User: This site mixes greasy side chains with acidic ones, on helices and the loop between them. How does a nanobody cover the nonpolar patches without stranding a charge away from water? The target is a HicB family toxin-antitoxin system antitoxin from Microbacterium sp.

Target sequence: MLVRVPIDHHNLYERKAEELGIPLGSWVTMQLAELYDLPIPEYIHEELAAAEQRRRADESRQELPMPRTA

Starting nanobody: QVQLQESGGGLVQAGDSLRLSCTTSGSTSRVPTMGWFRQAPGEEREFGASITILGRTNYADSVKGRFTISRDNAKNTVYLQMNSLKAEDTAVYYCAAGSRLSSTRIEGYDYWGQGTQVTVSS

In silico complex, binder last:
Amino acid sequence: MLVRVPIDHHNLYERKAEELGIPLGSWVTMQLAELYDLPIPEYIHEELAAAEQRRRADESRQELPMPRTA
Amino acid sequence: QVQLQESGGGLVQAGDSLRLSCTTSGSTSRVPTMGWFRQAPGEEREFGASITILGRTNYADSVKGRFTISRDNAKNTVYLQMNSLKAEDTAVYYCAAGSRLSSTRIEGYDYWGQGTQVTVSS
Repeated sequence: MLVRVPIDHHNLYERKAEELGIPLGSWVTMQLAELYDLPIPEYIHEELAAAEQRRRADESRQELPMPRTA
Repeated sequence: QVQLQESGGGLVQAGDSLRLSCTTSGSTSRVPTMGWFRQAPGEEREFGASITILGRTNYADSVKGRFTISRDNAKNTVYLQMNSLKAEDTAVYYCAAGSRLSSTRIEGYDYWGQGTQVTVSS
């Protein structure tokens, strides 16, 4: 399925998908699943799991302990 | 496996505010919906509020305008801000997590916390 949307709408959708760490198409699929009370497809659960693992790995690298002076 | 831990319950006066927290441990990728339910003595557990990973919220009519659910995905924490508390809000409050994005029913939630007591005195 191919859809066209206004650029400012597209930019918002992309930002929302990026916040979850999933592809834009998966984000749209979740929106429609919520609207029509459909189960989330298995592949999207896998994408969410991968995004969660990336966040945890990033947090470990960015939270290096700062030694206390003295 | 998902584990939920509530905190923030206590004894308050009617008209007061209280904020409950629910921290999630384990993977949350299969539980995009978080909710708060409550159970008064001798009554069935009832829906209070829910929030999905997409940001949509739902509220029971009895708490609309007084309670606000929110989530902080970075902290894996869901909050329930309870304002203008009444004696009828006295209950054990349970945090819950589920896989369906539009669920206000108890059967849509697969994981539950142990509950936190909220007591509102007049």

Model: It needs shape and polarity to match together. In the starting model, its CDR1 loop lies along the target helix bearing His45, CDR2 meets the helix bearing Met30 and Glu34, and CDR3 reaches the loop from Asp37 to Ile40. Numbering runs sequentially along each chain, without an antibody scheme. However plausible they seem, all structures and binding effects here are computed, not measured.

User: What does p.Pro32Met do in the binder's CDR1?

Model: It gives a poorer predicted binder than the start. Pro32 rests against the target's Ile40, whereas with methionine the complex cannot be modelled reliably. A long, flexible chain may fit this spot badly.

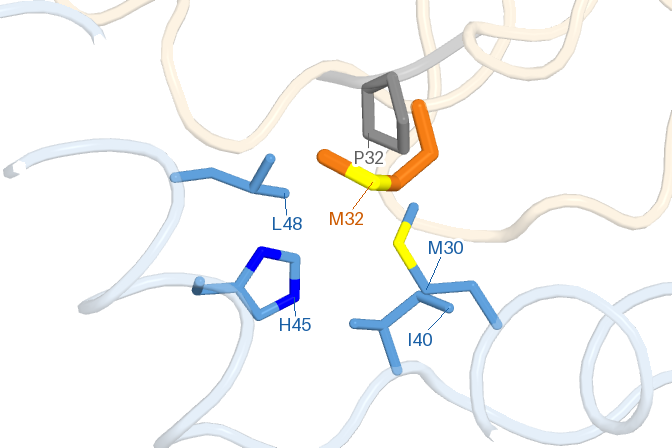
The p.Pro32Met swap near target Met30, Ile40, His45 and Leu48, with the old side chain gray, the new one orange and target residues blue. Each close-up shows one of several predicted models, with close polar atoms joined by dashes; the text follows the consensus of the predictions, so the two can differ.

User: And p.Ser27Arg, earlier in that loop?

Model: This swap is predicted to weaken binding. Ser27 hydrogen-bonds to the target's Glu52. Arginine could in principle pair with that acid, but no dependable placement emerges, so the cause is uncertain.

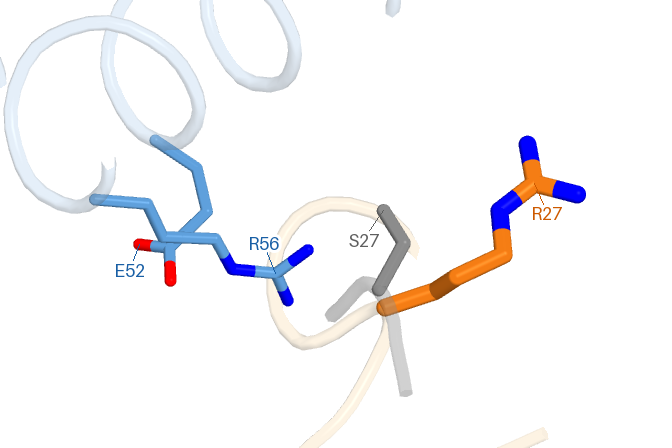
The p.Ser27Arg swap with target Glu52 and Arg56.

User: How about p.Thr52Asn in CDR2?

Model: The design is superior by the score and becomes the best design so far. Threonine only grazes the target's Glu34, while asparagine hydrogen-bonds to it, probably because its amide reaches farther toward the carboxylate. The binder's Arg100 also gains contact with target Leu38.

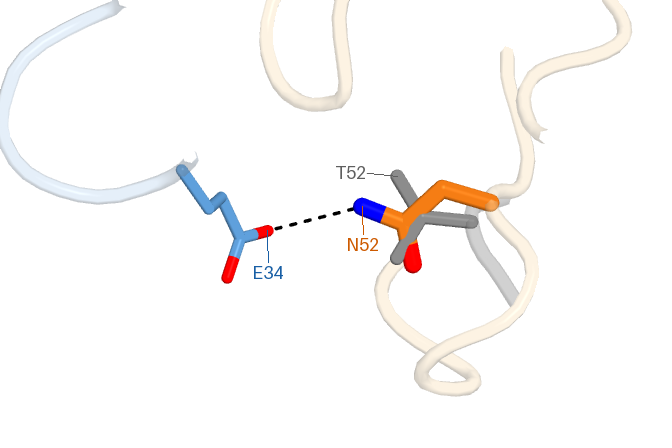
The p.Thr52Asn swap with target Glu34.

User: With Asn52 kept, what comes of p.Leu101Pro in CDR3?

Model: A much poorer predicted binder. Leu101 nestles among the target's Met30, Glu34 and Ile40, and the proline version has no trustworthy arrangement. Proline is shorter and restricts the backbone, so it probably cannot fill the same space.

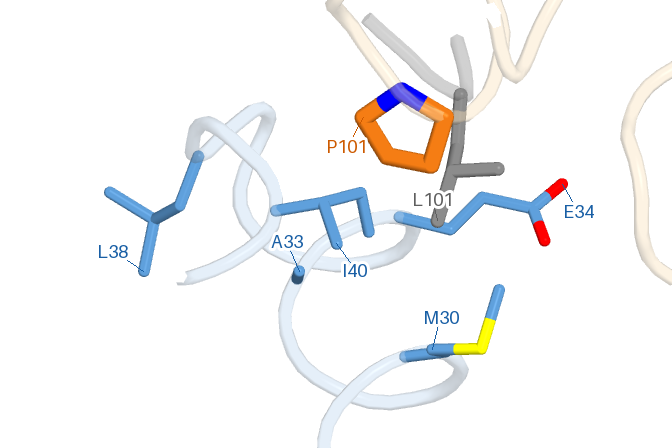
The p.Leu101Pro swap with target Met30, Ala33, Glu34, Leu38 and Ile40.

User: What about p.Leu54Ile in CDR2?

Model: It is predicted to weaken binding sharply. Leu54 lies against target Met30, Gln31 and Glu34, but isoleucine leaves the docking uncertain. The two are equally large and similarly greasy, which suggests that shape matters here: isoleucine branches closer to the backbone.

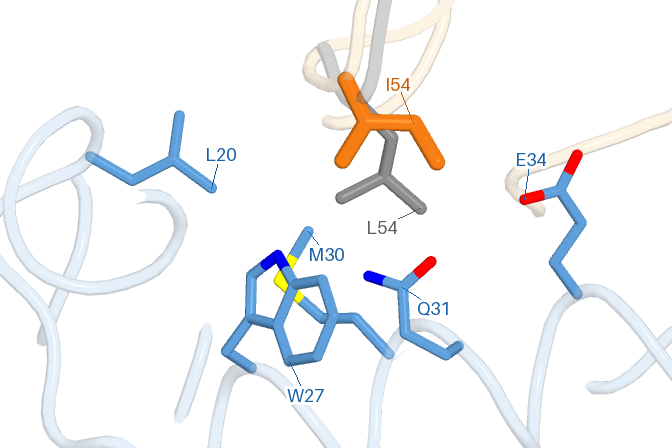
The p.Leu54Ile swap with target Leu20, Trp27, Met30, Gln31 and Glu34.

User: How does p.Ser102Asp fare in CDR3?

Model: By the score, it is far inferior to the best design so far. Ser102 sits against the target's Glu34, and aspartate yields no reliable complex. Repulsion from Glu34 and nearby Asp37 is a reasonable guess.

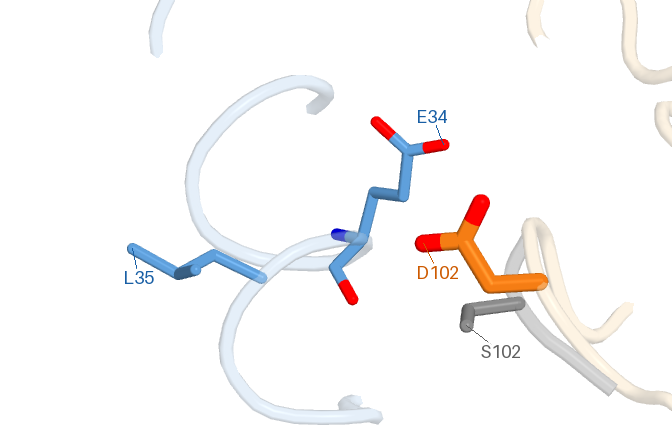
The p.Ser102Asp variant laid onto the earlier design's pose, with target Glu34 and Leu35.

User: And p.Ile53Arg in CDR2?

Model: That makes a poorer predicted binder. Ile53 touches the target's Leu20 and Leu48; arginine keeps Leu20 but trades Leu48 for Met30. Its charge finds no partner among these nonpolar neighbours, which may be the cost.

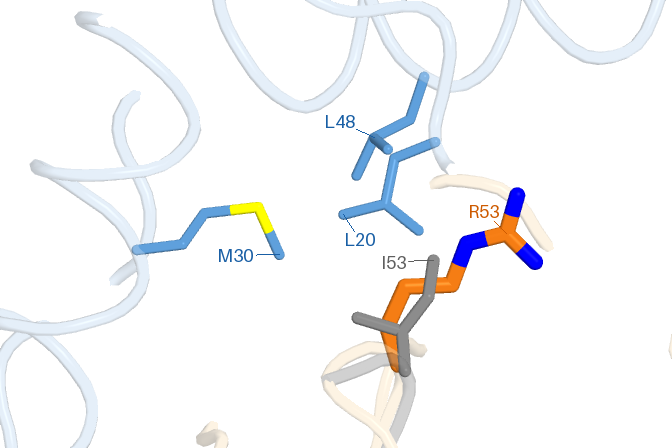
The p.Ile53Arg swap with target Leu20, Met30 and Leu48.

User: What happens with p.Ser103Gly in CDR3?

Model: It is predicted to strengthen binding, and joins Asn52 in the best design so far. Neither serine nor glycine makes a lasting target contact here. Next door, however, the binder's Ser102 goes from leaning on target Glu34 to hydrogen-bonding with its backbone and touching Asp37. Glycine's backbone freedom may let the loop settle more comfortably.

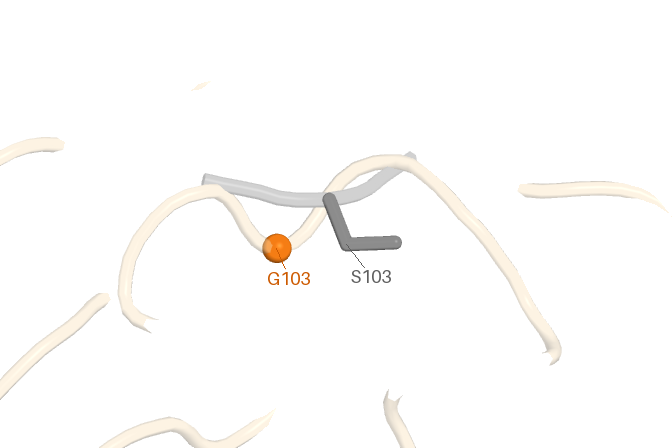
The p.Ser103Gly swap, with no target residue close enough to be drawn.

User: Staying in that loop, what about p.Arg100Tyr?

Model: The design is far inferior by the score. Arg100 forms a salt bridge with target Asp37, hydrogen-bonds to its backbone and lies against Leu38 and Pro39. Tyrosine touches the same residues but loses those polar bonds, which probably matters most.

Elsewhere, binder Asn76 and Ser99 gain hydrogen bonds to target Arg56 and Ile40, respectively, while binder Arg30, Ile53 and Leu54 each give up some packing.

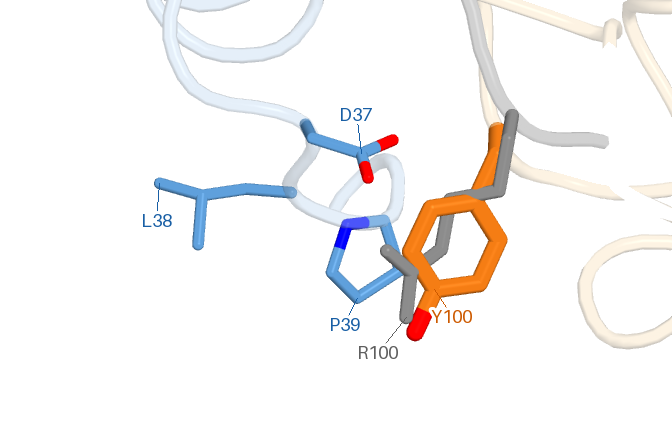
The p.Arg100Tyr swap with target Asp37, Leu38 and Pro39.

User: And p.Arg56Ile in the binder's CDR2?

Model: Binding is predicted to weaken. The arginine hydrogen-bonds to target Gln31 and forms a salt bridge with Glu34, whereas isoleucine merely touches Glu34. The binder's Asn52, Leu54 and Ser102 also lose their hold on that glutamate, so the arginine may help organize the surrounding network.

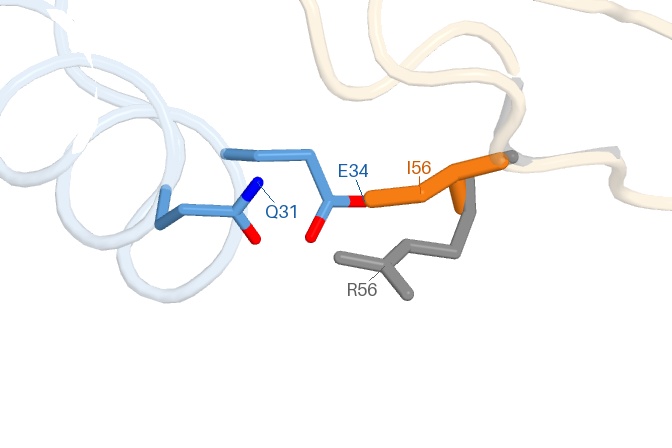
The p.Arg56Ile swap with target Gln31 and Glu34.

User: Back in CDR1, what does p.Pro32Leu do?

Model: It gives a better predicted binder, so the best design so far now carries Leu32, Asn52 and Gly103. Leucine keeps proline's contact with target Ile40 and extends to His45. Binder Ser29, Ile53 and Leu54 lose contact with target Ala49, Leu20 and Glu34, respectively. Since methionine did not help, the gain probably reflects leucine's particular shape more than added bulk.

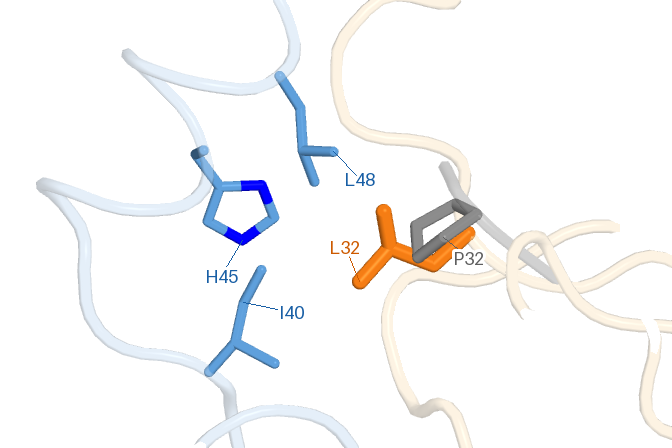
The p.Pro32Leu swap with target Ile40, His45 and Leu48.

User: How does p.Arg30Gly compare, in the same loop?

Model: It is inferior by the score. The binder's Arg30 pairs with target Glu42 and lies along His45. Glycine, lacking a side chain, loses the salt bridge and only brushes His45, which plausibly explains the drop.

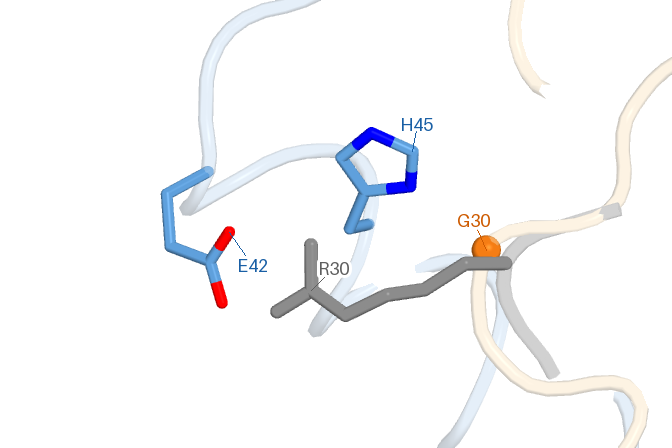
The p.Arg30Gly swap with target Glu42 and His45.

User: What about p.Leu54His in CDR2?

Model: This design is a much poorer predicted binder. Histidine retains leucine's contacts with target Met30 and Gln31 and even adds a hydrogen bond to Gln31, but binder Leu101 loses touch with target Ile40. A flat, polar ring may fit poorly enough to disturb nearby packing. Like isoleucine, it suggests a position that is particular about shape.

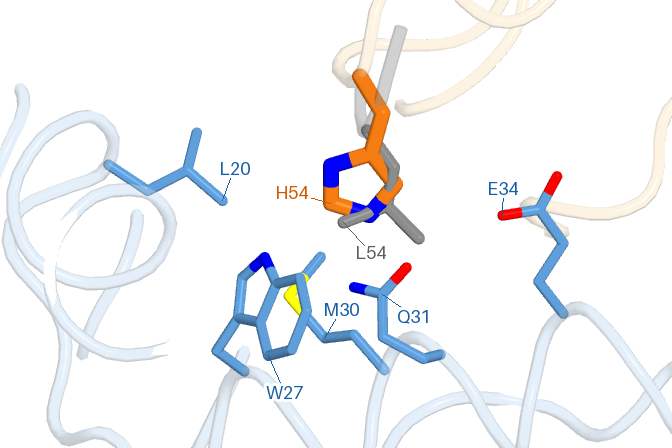
The p.Leu54His swap with target Leu20, Trp27, Met30, Gln31 and Glu34.

User: And p.Leu32Ile in CDR1?

Model: It is predicted to weaken binding greatly. Both side chains touch target Ile40 and His45, so the local contacts do not explain it. Farther off, binder Arg100 and Ser102 lose packing with target Leu38 and Asp37, while Ile53 and Leu101 gain Leu20 and Ala33. The altered branching may subtly change how the loops sit.

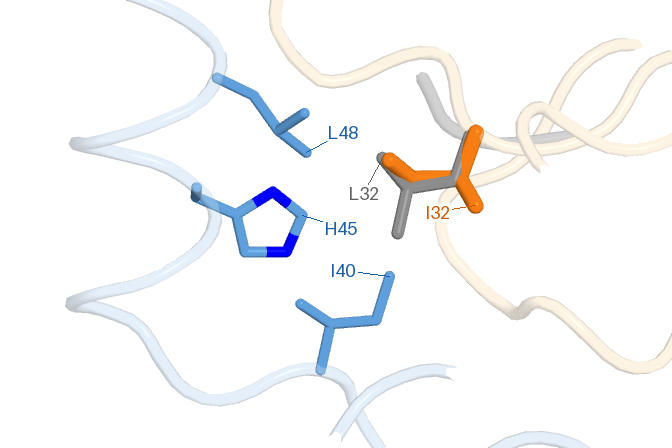
The p.Leu32Ile swap with target Ile40, His45 and Leu48.

User: What is the outcome of p.Leu101Arg in CDR3?

Model: By the score, it is far inferior. Arginine gives up leucine's contacts with target Met30 and Ile40 but still touches Glu34. It bonds instead to the backbone of Ala33 and Leu38 and forms a salt bridge with Asp37.

The whole binder shifts: its Thr28 and Ser29 gain hydrogen bonds to target Glu52 and His45, but Leu32 leaves Ile40 and His45, and Arg100 loses its bond to the Asp37 backbone. New polar bonds apparently cannot replace the nonpolar fit.

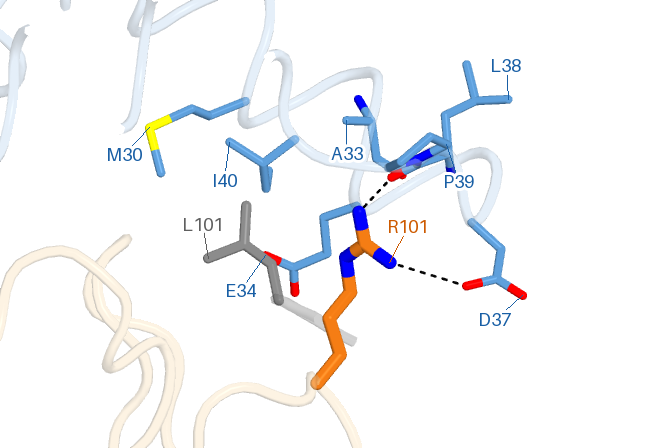
The p.Leu101Arg swap with target Met30, Ala33, Glu34, Asp37, Leu38, Pro39 and Ile40.

User: And p.Leu101Gly at the same position?

Model: It yields a much poorer predicted binder. The side chain that meets target Met30, Glu34 and Ile40 is gone, and no credible docking is found. Together with proline and arginine, this points to a need for a sizeable nonpolar side chain here.

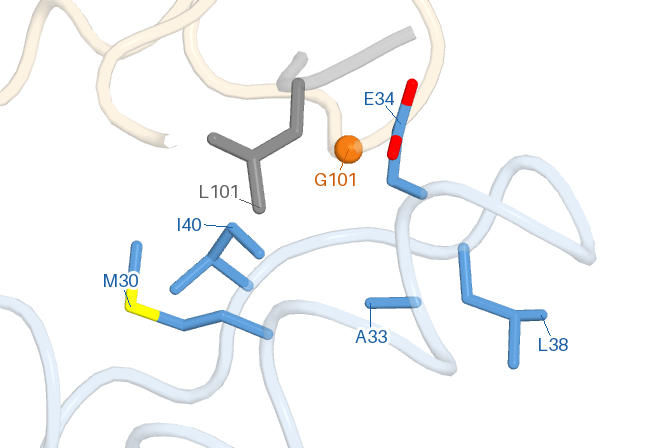
The p.Leu101Gly swap with target Met30, Ala33, Glu34, Leu38 and Ile40.

User: How does p.Arg30Leu fare in CDR1?

Model: The swap is predicted to weaken binding. Arginine's salt bridge to target Glu42 and its contact with His45 both vanish, and leucine finds no stable partner. As with glycine, the likely shortfall is reach and positive charge.

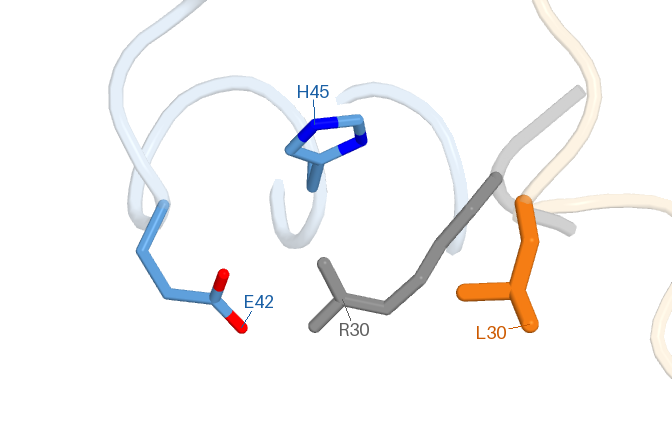
The p.Arg30Leu swap with target Glu42 and His45.

User: What about p.Ile53Leu in CDR2?

Model: It is about level by the score, so Ile53 stays. In the best design so far, isoleucine only skims target Leu20, Met30 and Leu48, while leucine rests against Leu48. This loose, greasy spot seems to accept either shape, though it disfavored arginine.

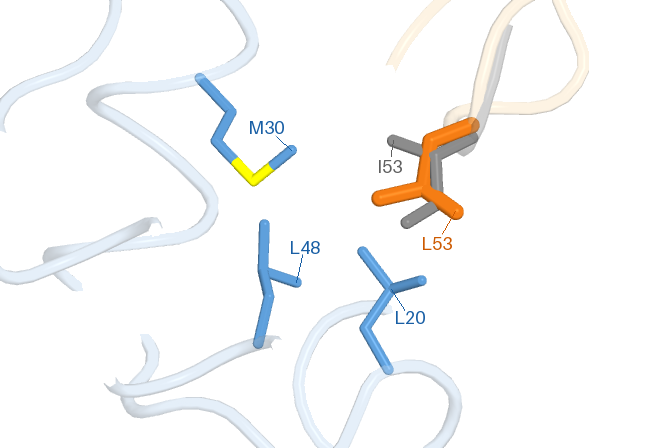
The p.Ile53Leu swap with target Leu20, Met30 and Leu48.

User: Which design comes out best overall?

Model: The one combining p.Pro32Leu, p.Thr52Asn and p.Ser103Gly. It is a much better predicted binder than the start, and its interface is modelled with confidence.

Final nanobody: QVQLQESGGGLVQAGDSLRLSCTTSGSTSRVLTMGWFRQAPGEEREFGASINILGRTNYADSVKGRFTISRDNAKNTVYLQMNSLKAEDTAVYYCAAGSRLSGTRIEGYDYWGQGTQVTVSS

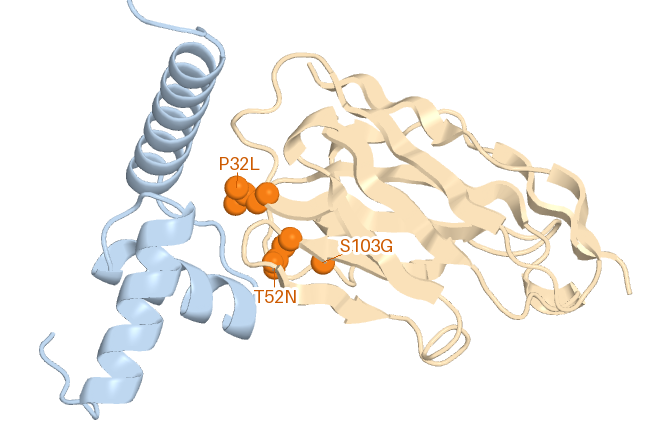
The whole final complex, with the target pale blue, the binder pale orange and the side chains that differ from the start as orange spheres.

User: So what does this target want from a binder?

Model: The predictions favor closely fitted leucines surrounded by partners for the target's acids. Binder Leu101 covers target Met30, Glu34 and Ile40, Leu54 meets Met30 and Gln31, and Leu32 spans Ile40 and His45. Position 53 is more forgiving, taking isoleucine or leucine.

Around these, they favor binder Arg30 for target Glu42, Arg56 and Asn52 for Glu34, and Arg100 for Asp37. Arg105 also pairs with Asp37 in the final model, though no swap tests it. Serine at 102 and glycine at 103 appear to suit CDR3.

The predictions argue against removing the tested arginines, placing an acid at 102, putting arginine at 27, 53 or 101, or shrinking Leu101. They also disfavor histidine at 54, methionine at 32, and isoleucine at either, where a side chain appears to need leucine's shape as well as its nonpolar character.